# Reshaping a minibinder for a Knr4/Smi1-like protein

The target is a Knr4/Smi1-like domain-containing protein from Lactobacillales.

Target sequence: MWLELLEKIERIESGYGEKLNSPINLDKIKSLSKNEINEVKIFIEQEYSRFLTKVNGLDFNGSVLYGLKTDDNCSAEVYDFFEYNNIWHEVEENKPFVFIGENNISWFVHNPSNDEYLELDMPSAEVVEKFNSLDDLLESFLSDAIEYAS

Starting minibinder: SRELRRIRREYEERMQENPEVYEELVEIKEMLRSGELSQEEFLELYFDFLERNAEIFGEAFDYYEEYYERR

Every complex described here is a computed model, and every binding outcome is a prediction drawn from such models, not a measurement.

## Helix 1 and the end of helix 4

The first mutant, p.Arg8Lys + p.Glu12Arg + p.Gln16Lys in the binder's helix 1, ranks higher than the starting design. Lys8 keeps the arginine's salt bridge to target Asp121 and its hydrogen bonds to Ser106 and the Ile105 backbone, but drops the salt bridge to Glu119. Arg12 trades the glutamate's hydrogen bond to target Tyr148 for packing that extends from Ile105 to Asn103 and Tyr148. Where Gln16 has no lasting contact, Lys16 lies against target Tyr148 and hydrogen-bonds to the backbone there and at Ser150. Added positive charge plausibly suits this acidic target, though no single substitution can take the credit. All three carry forward into the reference, the best design so far and the parent of the next mutant.

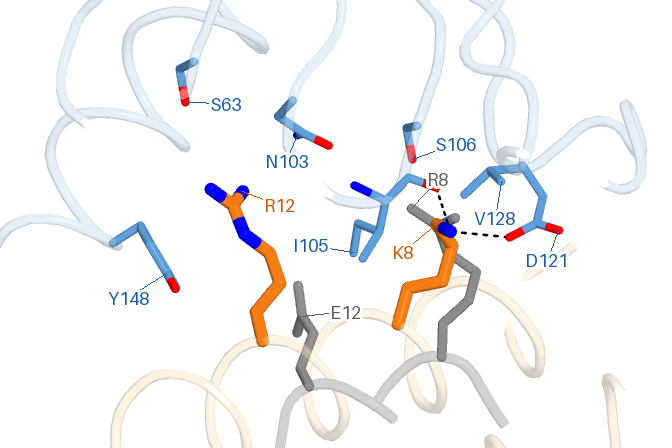
Binder p.Arg8Lys and p.Glu12Arg near target Ile105, Asp121 and Tyr148, with old side chains in gray, new ones in orange and target residues in blue. Here and below, any dashes link polar atoms that lie close in one sampled model; some don't hold up in repeat predictions, and the text doesn't count them.

With p.Arg12Gln, the modelled interface deteriorates. Arg12 spans target Asn103, Ile105 and Tyr148, whereas the glutamine mutant cannot be placed reliably on the target. Arginine's length, its charge or both may matter here, and it stays.

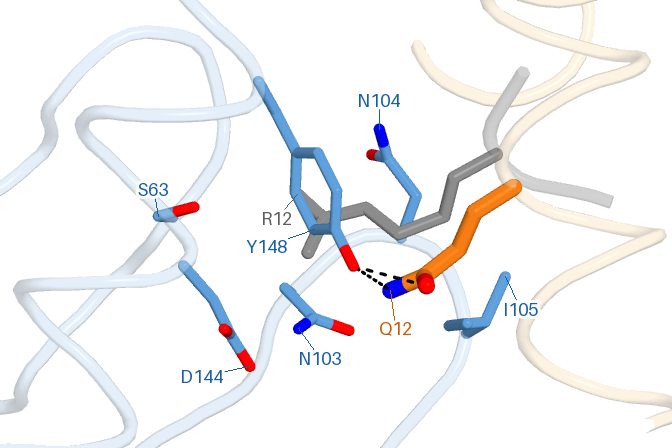
Binder p.Arg12Gln among target Asn103, Ile105, Asp144 and Tyr148.

At the end of helix 4, p.Arg70Leu comes out behind in the prediction. Leucine cannot reproduce the salt bridge from Arg70 to target Glu126, and the binder's position becomes uncertain. Even this close to the chain's end, a charge pair seems worth keeping.

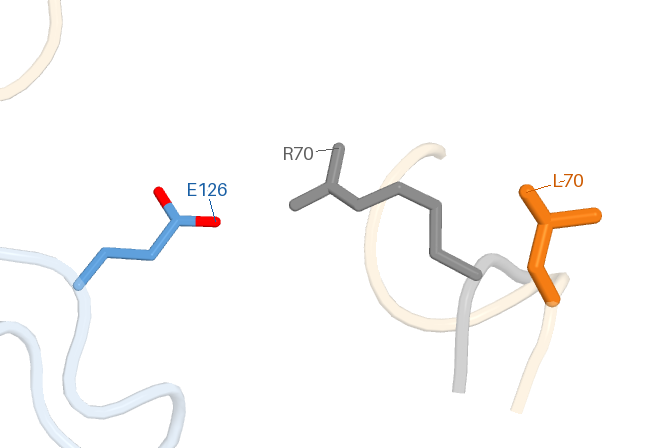
Binder p.Arg70Leu beside target Glu126.

## Around target Trp88, Tyr148 and Pro123

In helix 2, p.Arg33Phe outperforms the reference in silico and is adopted. Arg33 rests on target Tyr79 and Tyr84 without forming a salt bridge, while Phe33 meets Tyr84, Ile87 and Trp88. This largely nonpolar patch probably prefers a hydrophobic partner, which is easier to remove from water than a charged one. Binder Gln39 also gains hydrogen bonds to target Glu90 and the Ile87 backbone.

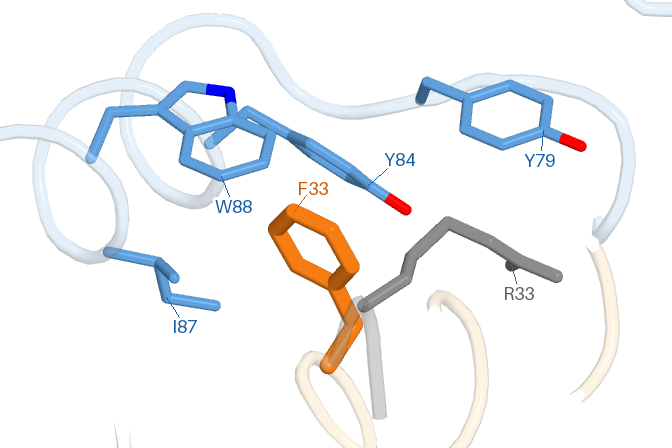
Binder p.Arg33Phe with target Tyr79, Tyr84, Ile87 and Trp88.

The double mutant p.Lys16Val + p.Tyr46Leu ranks far higher and becomes the reference. Val16 stays against target Tyr148 but gives up the lysine's hydrogen bond to the Ser150 backbone. In helix 3, Leu46 touches target Pro123, as the tyrosine does. These contacts do not explain so large a gain, and this mutant alone cannot say which substitution supplies it.

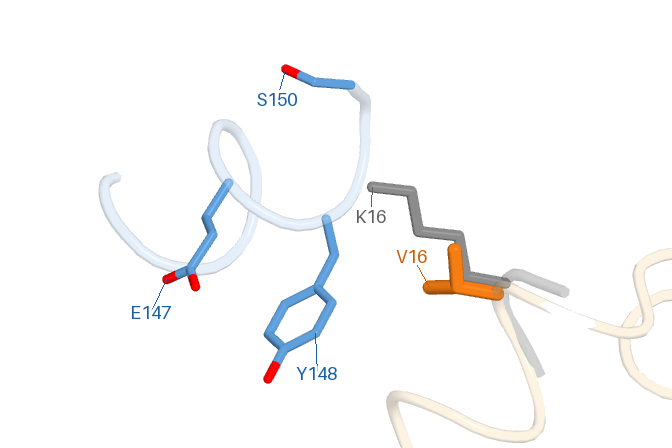
Binder p.Lys16Val near target Glu147, Tyr148 and Ser150.

The modelled interface improves again with p.Phe33Ile, which is carried forward. Isoleucine meets the same target residues as phenylalanine: Tyr84, Ile87 and Trp88. The patch evidently needs no aromatic ring from position 33. A compact, branched side chain may fit more comfortably, though the contacts do not distinguish the two.

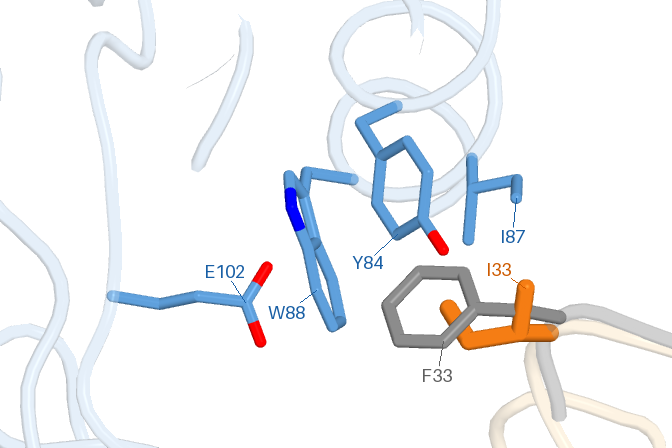
Binder p.Phe33Ile facing target Tyr84, Ile87 and Trp88.

Spanning helices 2 and 4, p.Leu25Tyr + p.Ile33Arg + p.Tyr64Leu comes out far behind in the prediction and is dropped. In the reference, Leu25 sits against target Asn104, Ile33 covers the nonpolar patch, and Tyr64 hydrogen-bonds to target Asp121 while resting on Pro123. The mutant has no dependable bound arrangement, and any of its substitutions could be responsible.

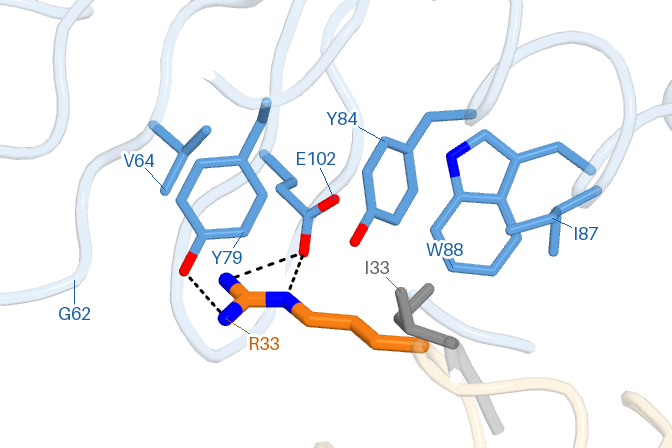
Binder p.Ile33Arg near target Tyr84, Ile87, Trp88 and Glu102.

The helix 3 substitution p.Leu46Gln ranks lower. Leucine lies against target Pro123, whereas glutamine only grazes Met122 and Pro123. A polar amide is probably a poor match for these nonpolar side chains. A salt bridge appears between binder Arg9 and target Asp144, but it does not make up the difference, so Leu46 stays.

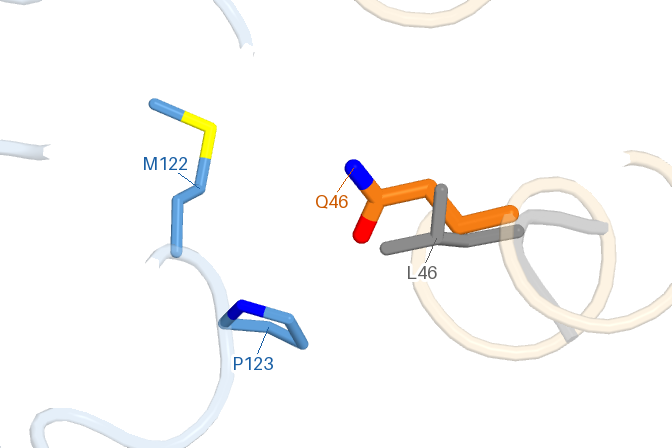
Binder p.Leu46Gln beside target Met122 and Pro123.

Restoring lysine with p.Val16Lys leaves the prediction about level, and the reference keeps valine. Both side chains contact target Tyr148, and Lys16 adds backbone hydrogen bonds with Glu147 and Tyr148. Meanwhile, binder Arg12 gains a salt bridge to target Asp144, and binder Arg9 loses its own to Glu147. Since lysine and valine do about equally well here, the large gain from the earlier double mutant most likely belongs to p.Tyr46Leu.

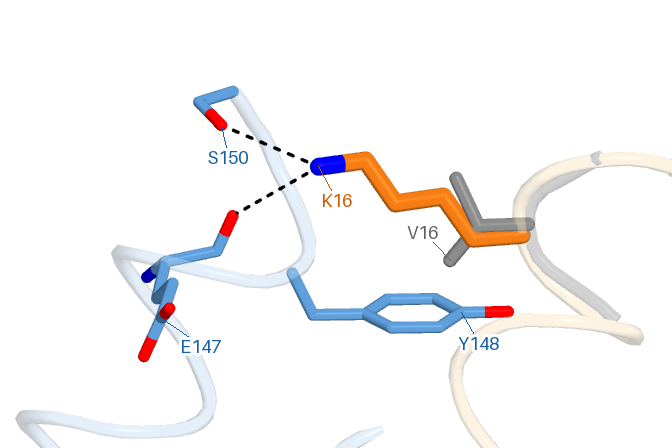
Binder p.Val16Lys with target Glu147, Tyr148 and Ser150.

## Around target Asp121, Val128 and Glu147

On its own, p.Tyr64Leu underperforms heavily in silico. Leucine lacks both the hydroxyl that bonds to target Asp121 and the ring that lies against Asp121 and Pro123, and no convincing complex emerges. This substitution could be enough to account for the earlier triple mutant's fall, although that does not clear its companions. Tyr64 is retained.

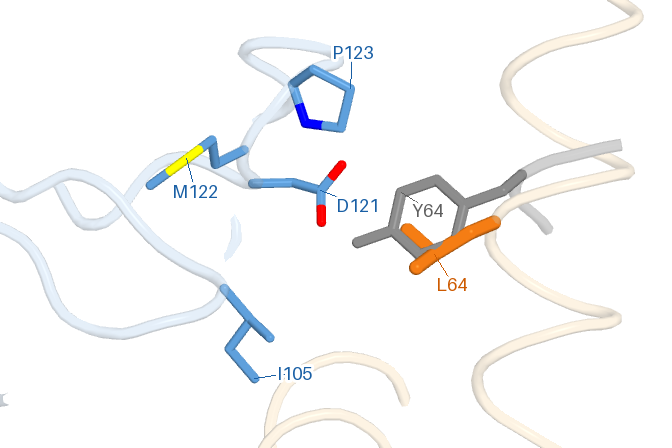
Binder p.Tyr64Leu near target Ile105, Asp121, Met122 and Pro123.

The mutant p.Arg5Lys + p.Arg9Leu + p.Leu32Ser ranks far lower and is set aside. In the reference, Arg5 lies along target Val128 and Glu129, Arg9 pairs with target Glu147, and Leu32 covers target Ile87 and Trp88. The mutant's placement is too uncertain to show what replaces these contacts. Losing the charge pair or the hydrophobic cover could be costly, but the effects cannot be separated.

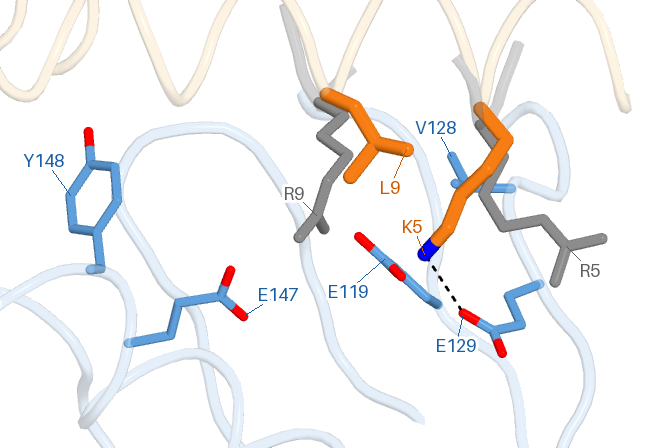
Binder p.Arg5Lys and p.Arg9Leu near target Val128, Glu129 and Glu147.

## The target loops bearing Asn104 and Pro123

With p.Leu25Tyr alone, the modelled interface deteriorates sharply. Tyrosine keeps the leucine's contact with target Asn104 and even adds a hydrogen bond to its backbone. However, hydrogen bonds disappear between binder Tyr22 and target Asn104, and between binder Lys8 and target Ser106. The bulkier ring may nudge the binder out of position, so that a local gain comes at the expense of the wider fit. Leu25 remains.

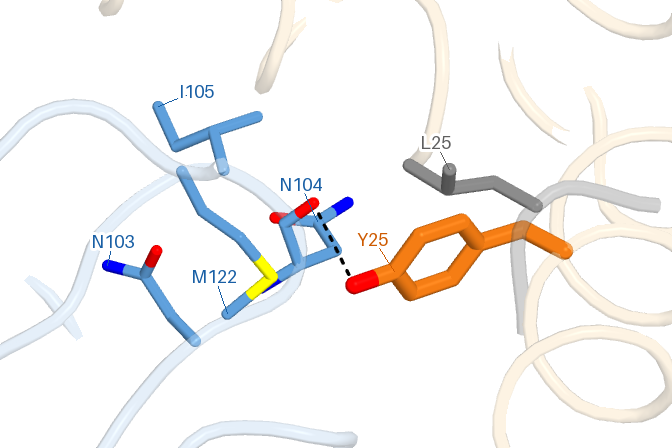
Binder p.Leu25Tyr among target Asn103, Asn104, Ile105 and Met122.

Next, p.Val16Pro + p.Lys29Ala + p.Arg70Gln falls far behind in the prediction and is discarded. No reliable docking is found. The substitutions remove the charges that pair Lys29 with target Glu102 and Arg70 with target Glu126, and they put a proline, which tends to disrupt helices, where Val16 meets target Tyr148. Each is a plausible contributor.

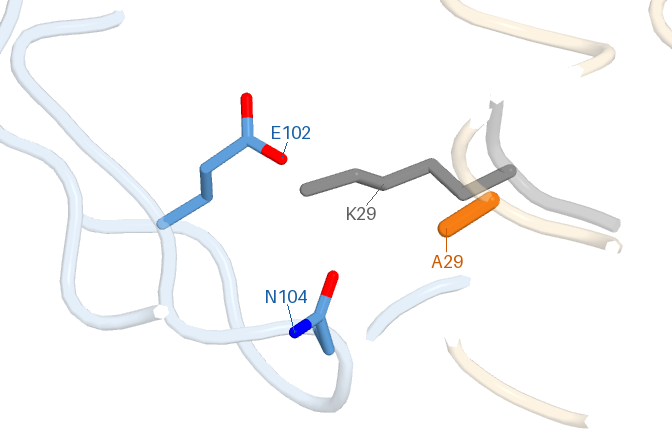
Binder p.Lys29Ala near target Glu102 and Asn104, with the mutant superimposed on the earlier design's pose.

The single substitution p.Lys29Asn also ranks far lower. From helix 2, Lys29 lies along target Glu102, forms a salt bridge with it and hydrogen-bonds to Asn104. With asparagine, the model settles on no clear binding position. The shorter, neutral side chain presumably lacks the reach and charge this site calls for, and lysine is kept.

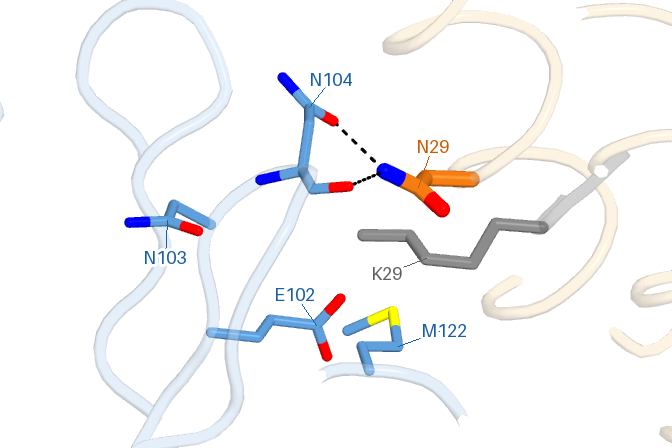
Binder p.Lys29Asn with target Glu102, Asn103, Asn104 and Met122.

Removing only a hydroxyl, p.Tyr64Phe underperforms by a wide margin in silico. The ring still rests on target Pro123, but both the hydrogen bond and the packing with Asp121 are gone. Binder Lys8, Tyr22 and Tyr63 lose hydrogen bonds too, to target Ser106, Asn104 and Ser124 respectively. Together with the leucine result, this suggests that the Tyr64 hydroxyl helps align the whole binder. The reference is unchanged.

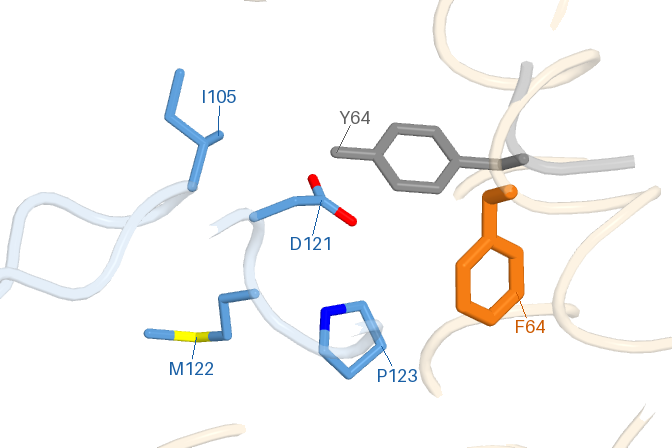
Binder p.Tyr64Phe beside target Asp121, Met122 and Pro123.

The pair p.Val16Lys + p.Lys29Leu comes out far behind in the prediction and is not adopted. Lys16 keeps the contact with target Tyr148 and bonds to its backbone. Leu29, however, leaves target Glu102 and Asn104 for Met122 and Pro123, while binder Arg9 and Arg12 lose their polar links to target Glu147 and Ser63. Because p.Val16Lys alone is roughly neutral, p.Lys29Leu is the likely cause: new hydrophobic packing apparently cannot replace the lysine's polar interactions.

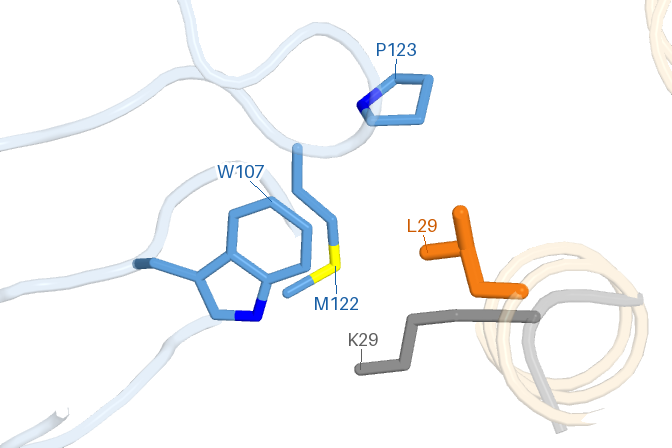
Binder p.Lys29Leu near target Trp107, Met122 and Pro123, with the old binder superimposed on the new pose.

## The interface as a whole

The best design carries p.Arg8Lys + p.Glu12Arg + p.Gln16Val + p.Arg33Ile + p.Tyr46Leu. It ranks far higher than the start, and its interface is predicted with confidence.

Final minibinder: SRELRRIKREYRERMVENPEVYEELVEIKEMLISGELSQEEFLELLFDFLERNAEIFGEAFDYYEEYYERR

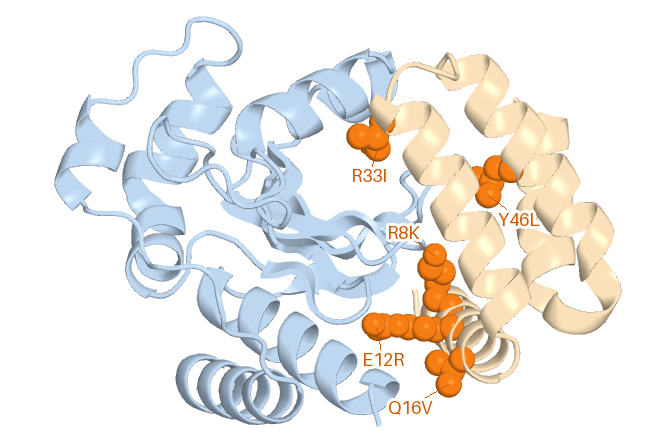
The final complex, with the target in pale blue, the binder in pale orange and side chains that differ from the start as orange spheres.

The predictions favor a binder that meets this target's acidic residues with long, positive side chains: Lys29 at target Glu102, Arg70 at Glu126 and, though never tested alone, Lys8 at Asp121. Arginine is also preferred at binder position 12, where it stretches across target Asn103, Ile105 and Tyr148. Position 64 calls for tyrosine, which offers a ring to target Pro123 and a hydroxyl to Asp121.

On the nonpolar surfaces, the models prefer medium-sized aliphatic side chains. At binder position 33, facing target Tyr84, Ile87 and Trp88, isoleucine ranks above phenylalanine, which ranks above arginine. At position 46, facing target Pro123, leucine does better than glutamine and, by inference, tyrosine. Position 16 is more tolerant, accepting valine or lysine against target Tyr148.

The predictions argue against neutral replacements for binder Arg12, Lys29 or Arg70, against removing the Tyr64 hydroxyl, and against enlarging Leu25 to tyrosine. In these models, an extra contact is a poor bargain when it displaces the hydrogen bonds and salt bridges already in place.